Antibody Fv variants against an archaeal UPF0033 domain-containing protein

The binder covers a helix and the loop leading into it on a UPF0033 domain-containing protein from Archaea. This surface is largely nonpolar where loop and helix meet, and becomes charged farther along the helix.

Target sequence: MTFEDTPTETLDAKGLNCPMPVVEAKRAVDDLDDGDVLEVVATDPGSVNDVAGWADNTPGVELEAQDEDETGGDTSSSDEPTRTIYTHYVRKTE

Starting design: VH: QVQLQQWGAGLLKPSETLSLTCAVYGGSLSDASWSWIRQPPGKGLEWIGEIQLGYPPYYNPSLKSRVTMSVDTSKNQFSLKVSSVTAADTAVYFCARWSFGVFGIDVWGKGTTVTVSS VL: QSVLTQPPSASGTPGQRVSISCSGSSSDTENPVVWWYQQLPGTAPKLLIFLDDMRPSGVPDRFSGSKSGTSASLAISGLRSEDEADYYCAALLPRPQTWVFGTGTKVTVL

Computed backbone of the complex, before any changes:
Amino acid sequence: MTFEDTPTETLDAKGLNCPMPVVEAKRAVDDLDDGDVLEVVATDPGSVNDVAGWADNTPGVELEAQDEDETGGDTSSSDEPTRTIYTHYVRKTE
Amino acid sequence: QVQLQQWGAGLLKPSETLSLTCAVYGGSLSDASWSWIRQPPGKGLEWIGEIQLGYPPYYNPSLKSRVTMSVDTSKNQFSLKVSSVTAADTAVYFCARWSFGVFGIDVWGKGTTVTVSS
Amino acid sequence: QSVLTQPPSASGTPGQRVSISCSGSSSDTENPVVWWYQQLPGTAPKLLIFLDDMRPSGVPDRFSGSKSGTSASLAISGLRSEDEADYYCAALLPRPQTWVFGTGTKVTVL
């Protein structure tokens, strides 16, 4: 899924282990206005299921998109290890 | 289902080292983060620290200088040591599981009563 | 130092509704996302509520969590004698990830 709108806020959850990306996302969404979109940037792959499950079970929160991207690439074998960035777009609907 | 069985010496003298062990049944140490929590008599819960296999442990800053947690993967166990104990370390000590999901600390041992003599 | 403050006690008669608040006094506990635990006498704590208001399987629906501004609450409706216990909120702080437990509330059923 891809997200085409500009998010209202970005939450940096890189380096946080589950469930912390969801915890911080919930805290941030509570401070948003209806219709606002939070972009959650995480590195823990468990955030994919945690954010989706949270949104599914929470009235007034909708998961708009989840993206994956890799940093470093294949040419970084002697450098920084490759890691996946998980980006979650969550809309406050109430 | 994951179950936790814990043991260790229950009576200590001041300046000794508290040593507790928790065995994990029905799961692997690699499946979760593992915590120790204590409760002094008549008082509330105090988180001591946690350990995830393959990572350095995290400790409560107020206890950090005296606490060591470790794992023994061959026995599927994790352990707590608290050095230089005083009467203030008298408590029931619980081991616990922090699953990687949203449930937080969700499985607890039955507790070990530790008394530090005055 | 991070502290989650709860009332020391709460009471009700069978069938009544009892509510317990949980609030933080520092910037890292201001507006917390909380878990709620029940500790029956002589036992280990048991999870009742996660992420402010979600109930794990097996927990009766008379236990509910809510959040209002900077304060979280646990409510027990249809109070029963077996609900007499200590109740704790907890929050997970980031960087480093550490648990903070609330000061605890003793619920008495009259």

Residues are numbered sequentially along each chain, not by an antibody scheme. Binder residues are marked heavy or light.

In the starting design, CDR-L3 lies along target K14, L16, N17, P19 and M20, while CDR-H3 meets target P19 and V22. CDR-L1 covers target V23, K26 and R27 on the helix, and CDR-L2 reaches target K26 and N57. Structures and outcomes alike are computed, so each verdict rests on a prediction rather than an assay. Each candidate is made from, and compared with, the best design so far, called the parent.

1. The candidate combines light D52→P in CDR-L2 with light R95→K in CDR-L3. Light D52 forms a salt bridge with target K26, although it sits near the like charge of target D30. Light R95 hydrogen-bonds to the backbone of target K14 and rests against L16. With both mutations in place, the binder is predicted to underperform the parent. The proline makes no lasting contact, the lysine only grazes target P45, and the pose shifts, rearranging the contacts of CDR-H3 and CDR-L1. The loss of the salt bridge and of the arginine's hold on the loop is a likely cause, though their shares cannot be separated. The parent is retained.

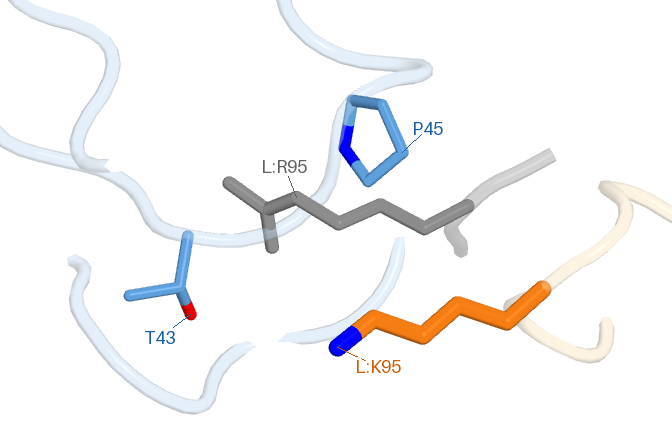
Light R95→K is shown near target T43 and P45, with the old binder laid onto the new pose, the old side chain gray, the new one orange and target residues blue. These views use one predicted model apiece and draw its polar contacts as dashes; the text goes by what most predictions agree on, which may be fewer bonds.

2. Light E30→R and light N31→S alter neighboring positions in CDR-L1. Light E30 has a backbone hydrogen bond with target R27, and light N31 brushes target R27 and D31. For this variant, the predicted strength of binding persists. The new arginine forms salt bridges with target E9 and D31 and lies against R27 and A28, while the serine stays marginal. Light D28 also gains a salt bridge with target R27. Exposed charge pairs often do little more than repay the cost of shedding water, which may be why these bring no clear gain. Neither mutation is carried forward.

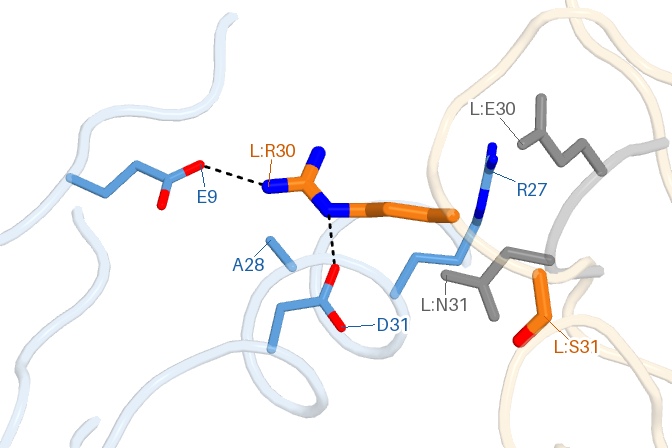
Light E30→R and light N31→S are shown with target E9, R27, A28 and D31, with the old binder laid onto the new pose.

3. Heavy W98→G removes a CDR-H3 side chain that rests on target P19. Against the target, this mutation makes for a better binder in the prediction. The glycine has no stable contact with the target, and none is gained elsewhere, so the contacts do not explain the result. One possibility is that removing the bulky ring lets the loop settle with less strain. This candidate becomes the parent.

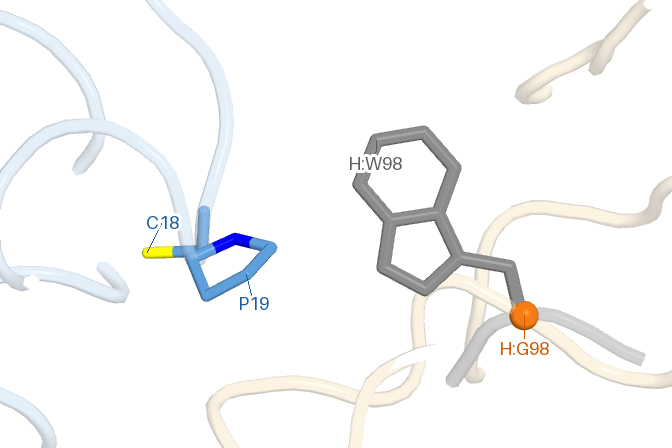
Heavy W98→G is shown beside target C18 and P19.

4. Heavy S99→I in CDR-H3 is paired with light L92→W in CDR-L3. Both original residues lie against target P19, and light L92 also meets M20. With these mutations in place, the modelled binder falls far short of the parent. The isoleucine still touches target P19, but the tryptophan keeps only M20. The pose shifts, bringing heavy G101 to target D50 and heavy V102 to target W54, while light V33 loses target K26. Larger side chains plausibly crowd the area around target P19 and displace the binder, but neither mutation is tested alone. Both are discarded.

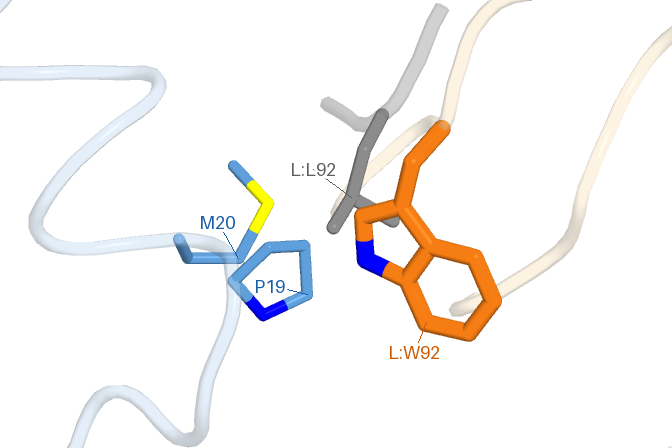
Light L92→W is shown with target P19 and M20.

5. The candidate carries heavy P57→T in CDR-H2 and light Q97→H in CDR-L3. Heavy P57 has no persistent contact, whereas light Q97 hydrogen-bonds to the backbone of target N17. For this variant, the computed strength of binding grows. The threonine remains off the target, and the histidine only skims target N17 and C18. The gains appear in CDR-H2, where heavy Y55 packs against and hydrogen-bonds to target D44, and heavy Y58 hydrogen-bonds to target N17. Replacing the proline may free that loop to place its tyrosines, or the change at light 97 may open access to target N17. Both mutations pass into the new parent.

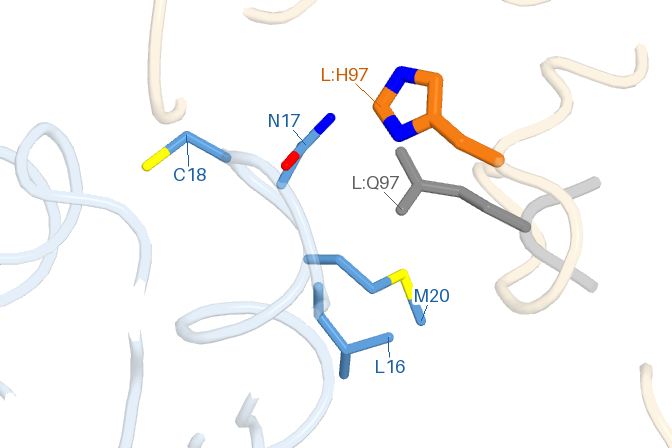
Light Q97→H is shown with target L16, N17, C18 and M20.

6. Heavy Y58→N replaces the CDR-H2 tyrosine that hydrogen-bonds to target N17, and light M54→S replaces a CDR-L2 methionine resting on target N57. Against the target, the pair is predicted to make for an essentially unchanged binder. Both shorter side chains keep only glancing contact, the asparagine with target N17 and the serine with target N57 and T58. This suggests that the original interactions contribute little. The parent stays as it is.

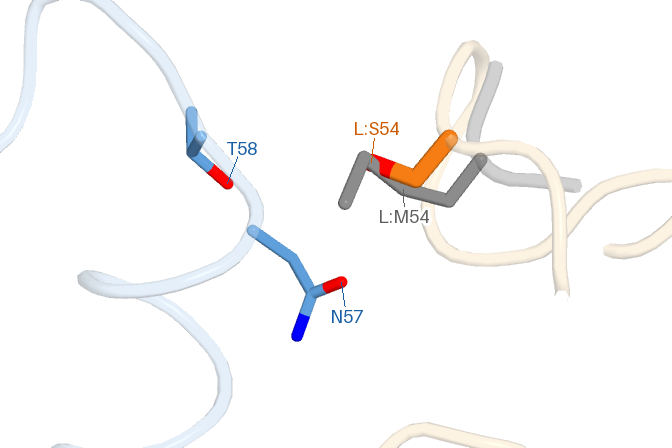
Light M54→S is shown near target N57 and T58.

7. Light R95→I changes a CDR-L3 arginine that, in this parent, lies against target L16. With the isoleucine in place, the binder is expected to bind less well than the parent. The new side chain holds no regular contact with the target. Although isoleucine is nonpolar like the target leucine, its short, branched shape probably lacks the necessary reach. Lysine also loses this contact in candidate 1, alongside another mutation, so arginine's length and flat guanidinium group may matter more than charge alone. The arginine is kept.

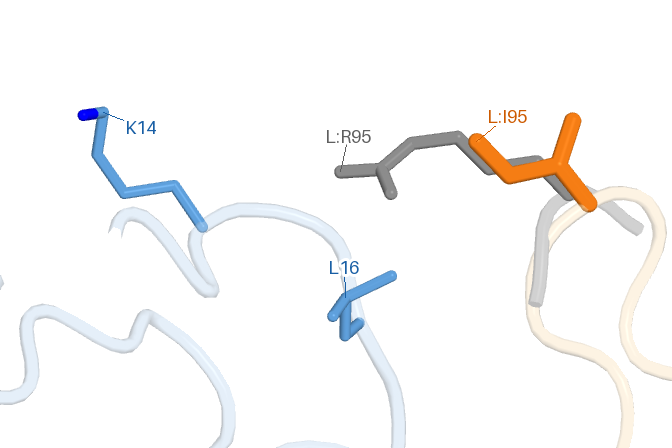
Light R95→I is shown with target K14 and L16.

8. Heavy Y55→N shortens a CDR-H2 residue that sits against target N17 and D44 and hydrogen-bonds to the latter. For this variant, the modelled strength of binding holds about level. The asparagine loses target D44 and only brushes N17. As with heavy Y58, a well-placed tyrosine seems dispensable, perhaps because water satisfies its polar partner about as well. The mutation is not adopted.

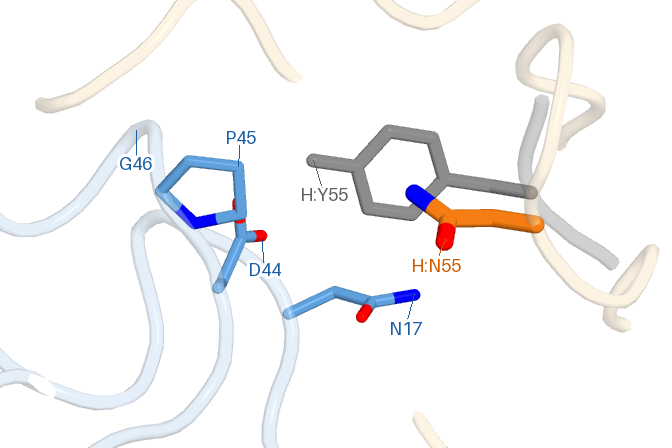
Heavy Y55→N is shown with target N17, D44, P45 and G46.

9. Light P94→K is combined with light H97→Q, which restores the starting residue at that CDR-L3 position. Light P94 rests on target M20, and light H97 grazes target N17 and C18. Against the target, these mutations make for a binder of about the same predicted strength. The lysine runs along target L16 and M20 and forms a salt bridge with E24, while the glutamine does not recover its earlier hydrogen bond. Elsewhere, heavy S99 and light L51 gain contacts, but light W35 loses target P19 and light R95 loses target L16. The gains and losses may simply cancel, and the parent is retained.

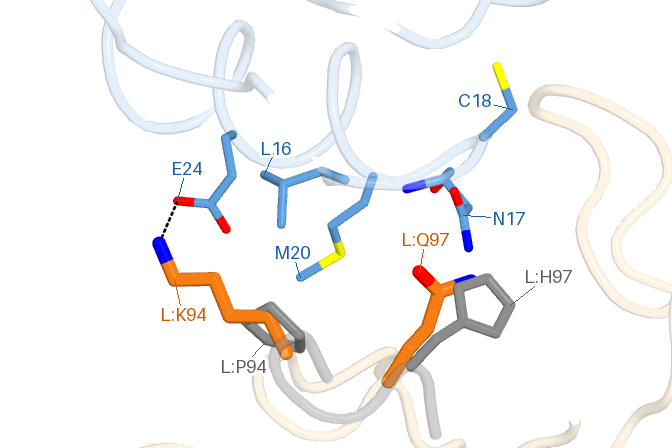
Light P94→K and light H97→Q are shown with target L16, N17, C18, M20 and E24.

10. Heavy G101→W adds a large ring at a CDR-H3 position that only skims target P19 and D50. With the tryptophan in place, the binder is predicted to outbind the parent. The tryptophan itself makes no sustained contact. Instead, heavy F103 settles against target P19, V22 and D50, while heavy V102 leaves the latter two and light E30 loses its backbone hydrogen bond with target R27. The effect is probably indirect: replacing a flexible glycine may reshape the loop so that phenylalanine covers this partly nonpolar patch more fully than valine does. This candidate becomes the parent.

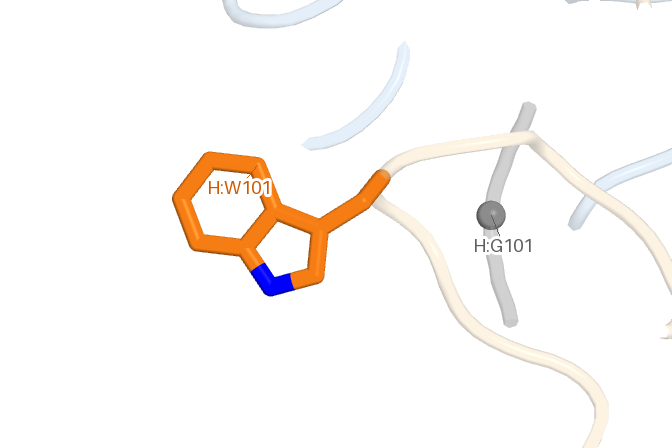
Heavy G101→W is shown with the old binder laid onto the new pose and no target residue close enough to be drawn.

11. Heavy F103→M in CDR-H3 accompanies light V33→N in CDR-L1. Heavy F103 packs against target P19, V22, D50 and W54, and light V33 against target V23, K26 and R27. For this variant, the computed strength of binding shrinks sharply. The methionine keeps target P19 and V22 but loses D50 and W54. The asparagine stays against target K26 and R27, trading its packing on V23 for a hydrogen bond to that residue's backbone, and heavy F100 picks up target C18. Losing an aromatic face and placing a polar amide on a nonpolar patch could both be costly, and this pairing does not separate them. Neither mutation is kept.

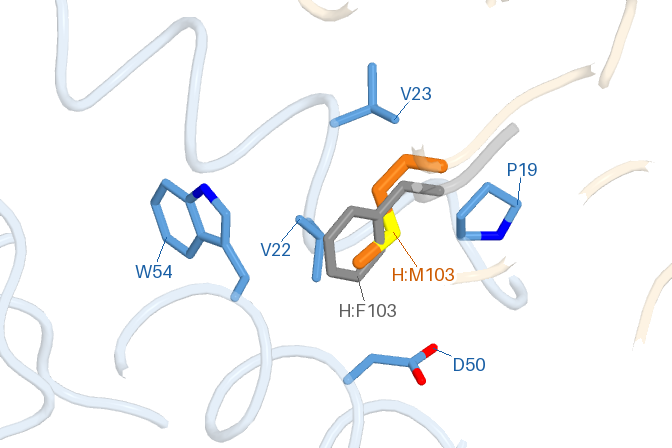
Heavy F103→M is shown with target P19, V22, V23, D50 and W54.

12. Light P94→V replaces the CDR-L3 proline, which now touches target L16 and M20. Against the target, valine makes for a binder with little predicted change. It preserves both contacts and also reaches target E24, while light R95 loses target L16. The same exchange accompanies lysine in candidate 9, which suggests that added contact here comes at the neighbor's expense. The proline remains.

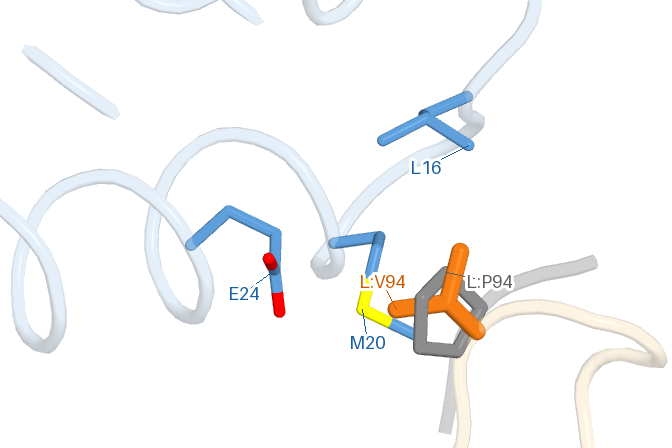
Light P94→V is shown with target L16, M20 and E24.

13. Heavy Q52→D puts a negative charge at a CDR-H2 position that lightly touches target C18. With the aspartate in place, the modelled binder appears to match the parent. The shorter side chain has no consistent contact with the target, so it probably gives up little and leaves its charge too distant to matter. The parent is unchanged.

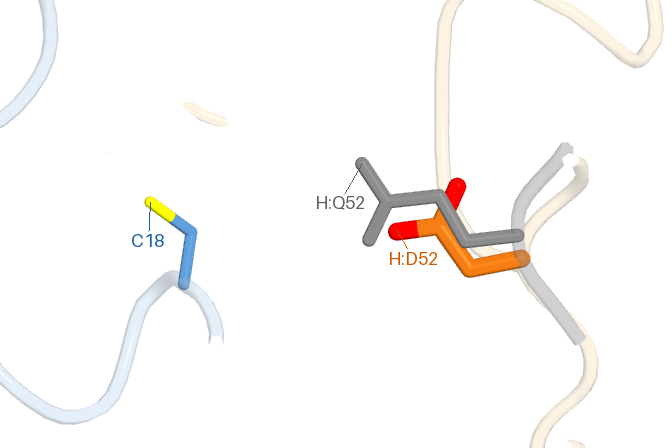
Heavy Q52→D is shown near target C18.

14. Light V33→G removes the CDR-L1 side chain seated among target V23, K26 and R27. For this variant, the predicted strength of binding shrinks. The glycine no longer engages the helix, and light N31 loses a backbone hydrogen bond with target R27. Valine likely supplies nonpolar packing against target V23 and the carbon stems of the two basic residues, and may also steady its own loop. This single mutation shows that the position matters in the model independently of heavy F103. The valine is kept.

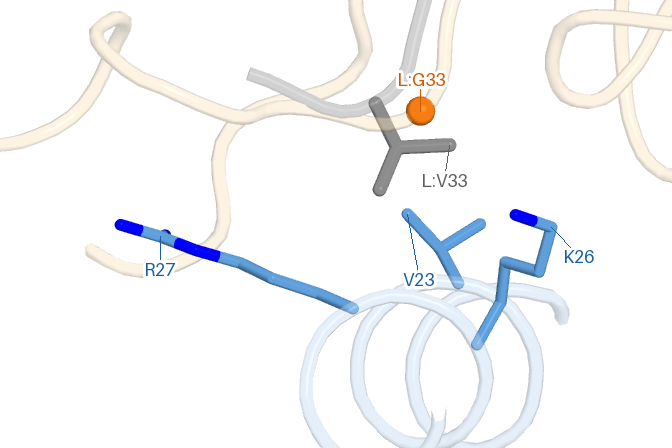
Light V33→G is shown with target V23, K26 and R27.

15. Heavy Q52→V places a small nonpolar residue where the CDR-H2 glutamine grazes target C18. Against the target, this is expected to make for an equivalent binder. Like aspartate, valine finds no firm contact. Similar results for an amide, an acid and a hydrocarbon suggest that this position contributes little to the interface. The mutation is not carried forward.

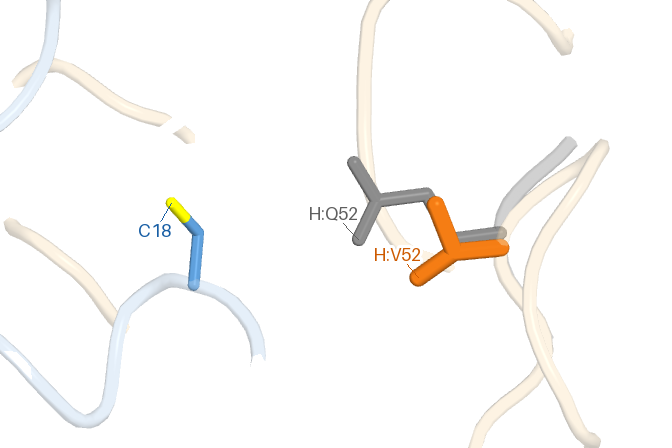
Heavy Q52→V is shown near target C18.

The best design overall is candidate 10, which carries heavy P57→T, heavy W98→G, heavy G101→W and light Q97→H. It is predicted to bind far better than the starting design, and its interface is modelled with confidence.

Final design: VH: QVQLQQWGAGLLKPSETLSLTCAVYGGSLSDASWSWIRQPPGKGLEWIGEIQLGYPTYYNPSLKSRVTMSVDTSKNQFSLKVSSVTAADTAVYFCARGSFWVFGIDVWGKGTTVTVSS VL: QSVLTQPPSASGTPGQRVSISCSGSSSDTENPVVWWYQQLPGTAPKLLIFLDDMRPSGVPDRFSGSKSGTSASLAISGLRSEDEADYYCAALLPRPHTWVFGTGTKVTVL

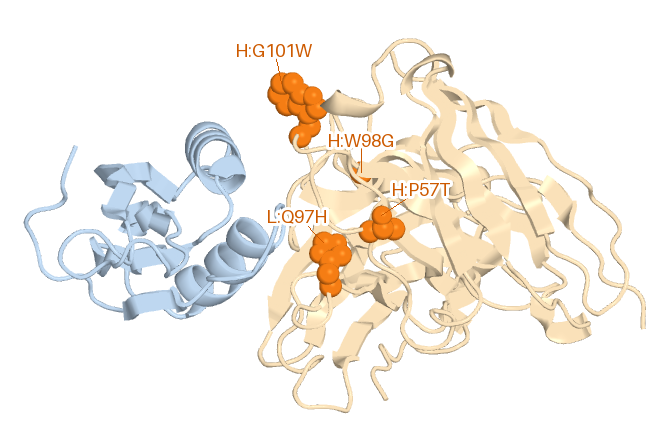
The whole final complex is shown with the target pale blue, the binder pale orange and the side chains that differ from the start as orange spheres.

The predictions favor a binder that fits closely over the target's nonpolar surface around P19, M20, V22 and V23. The clearest preferences are a compact nonpolar side chain at light 33, against target V23, K26 and R27, and arginine at light 95, reaching target K14 and L16. Paired mutations point, less directly, to an aromatic ring at heavy 103 over target P19, V22, D50 and W54, a medium-sized aliphatic residue at light 92, and an acid at light 52 opposite target K26.

Residues with little or no target contact also count, probably by shaping the loops. The predictions prefer glycine at heavy 98, tryptophan at heavy 101, and the combination of threonine at heavy 57 with histidine at light 97. Heavy 52, 55 and 58 and light 30, 31, 54 and 94 tolerate the substitutions tried, and extra salt bridges bring no clear predicted benefit. The changes to avoid are stripping the side chain from light 33, shortening light 95, enlarging heavy 99 and light 92 together beside target P19, and combining a polar residue at light 33 with loss of the ring at heavy 103.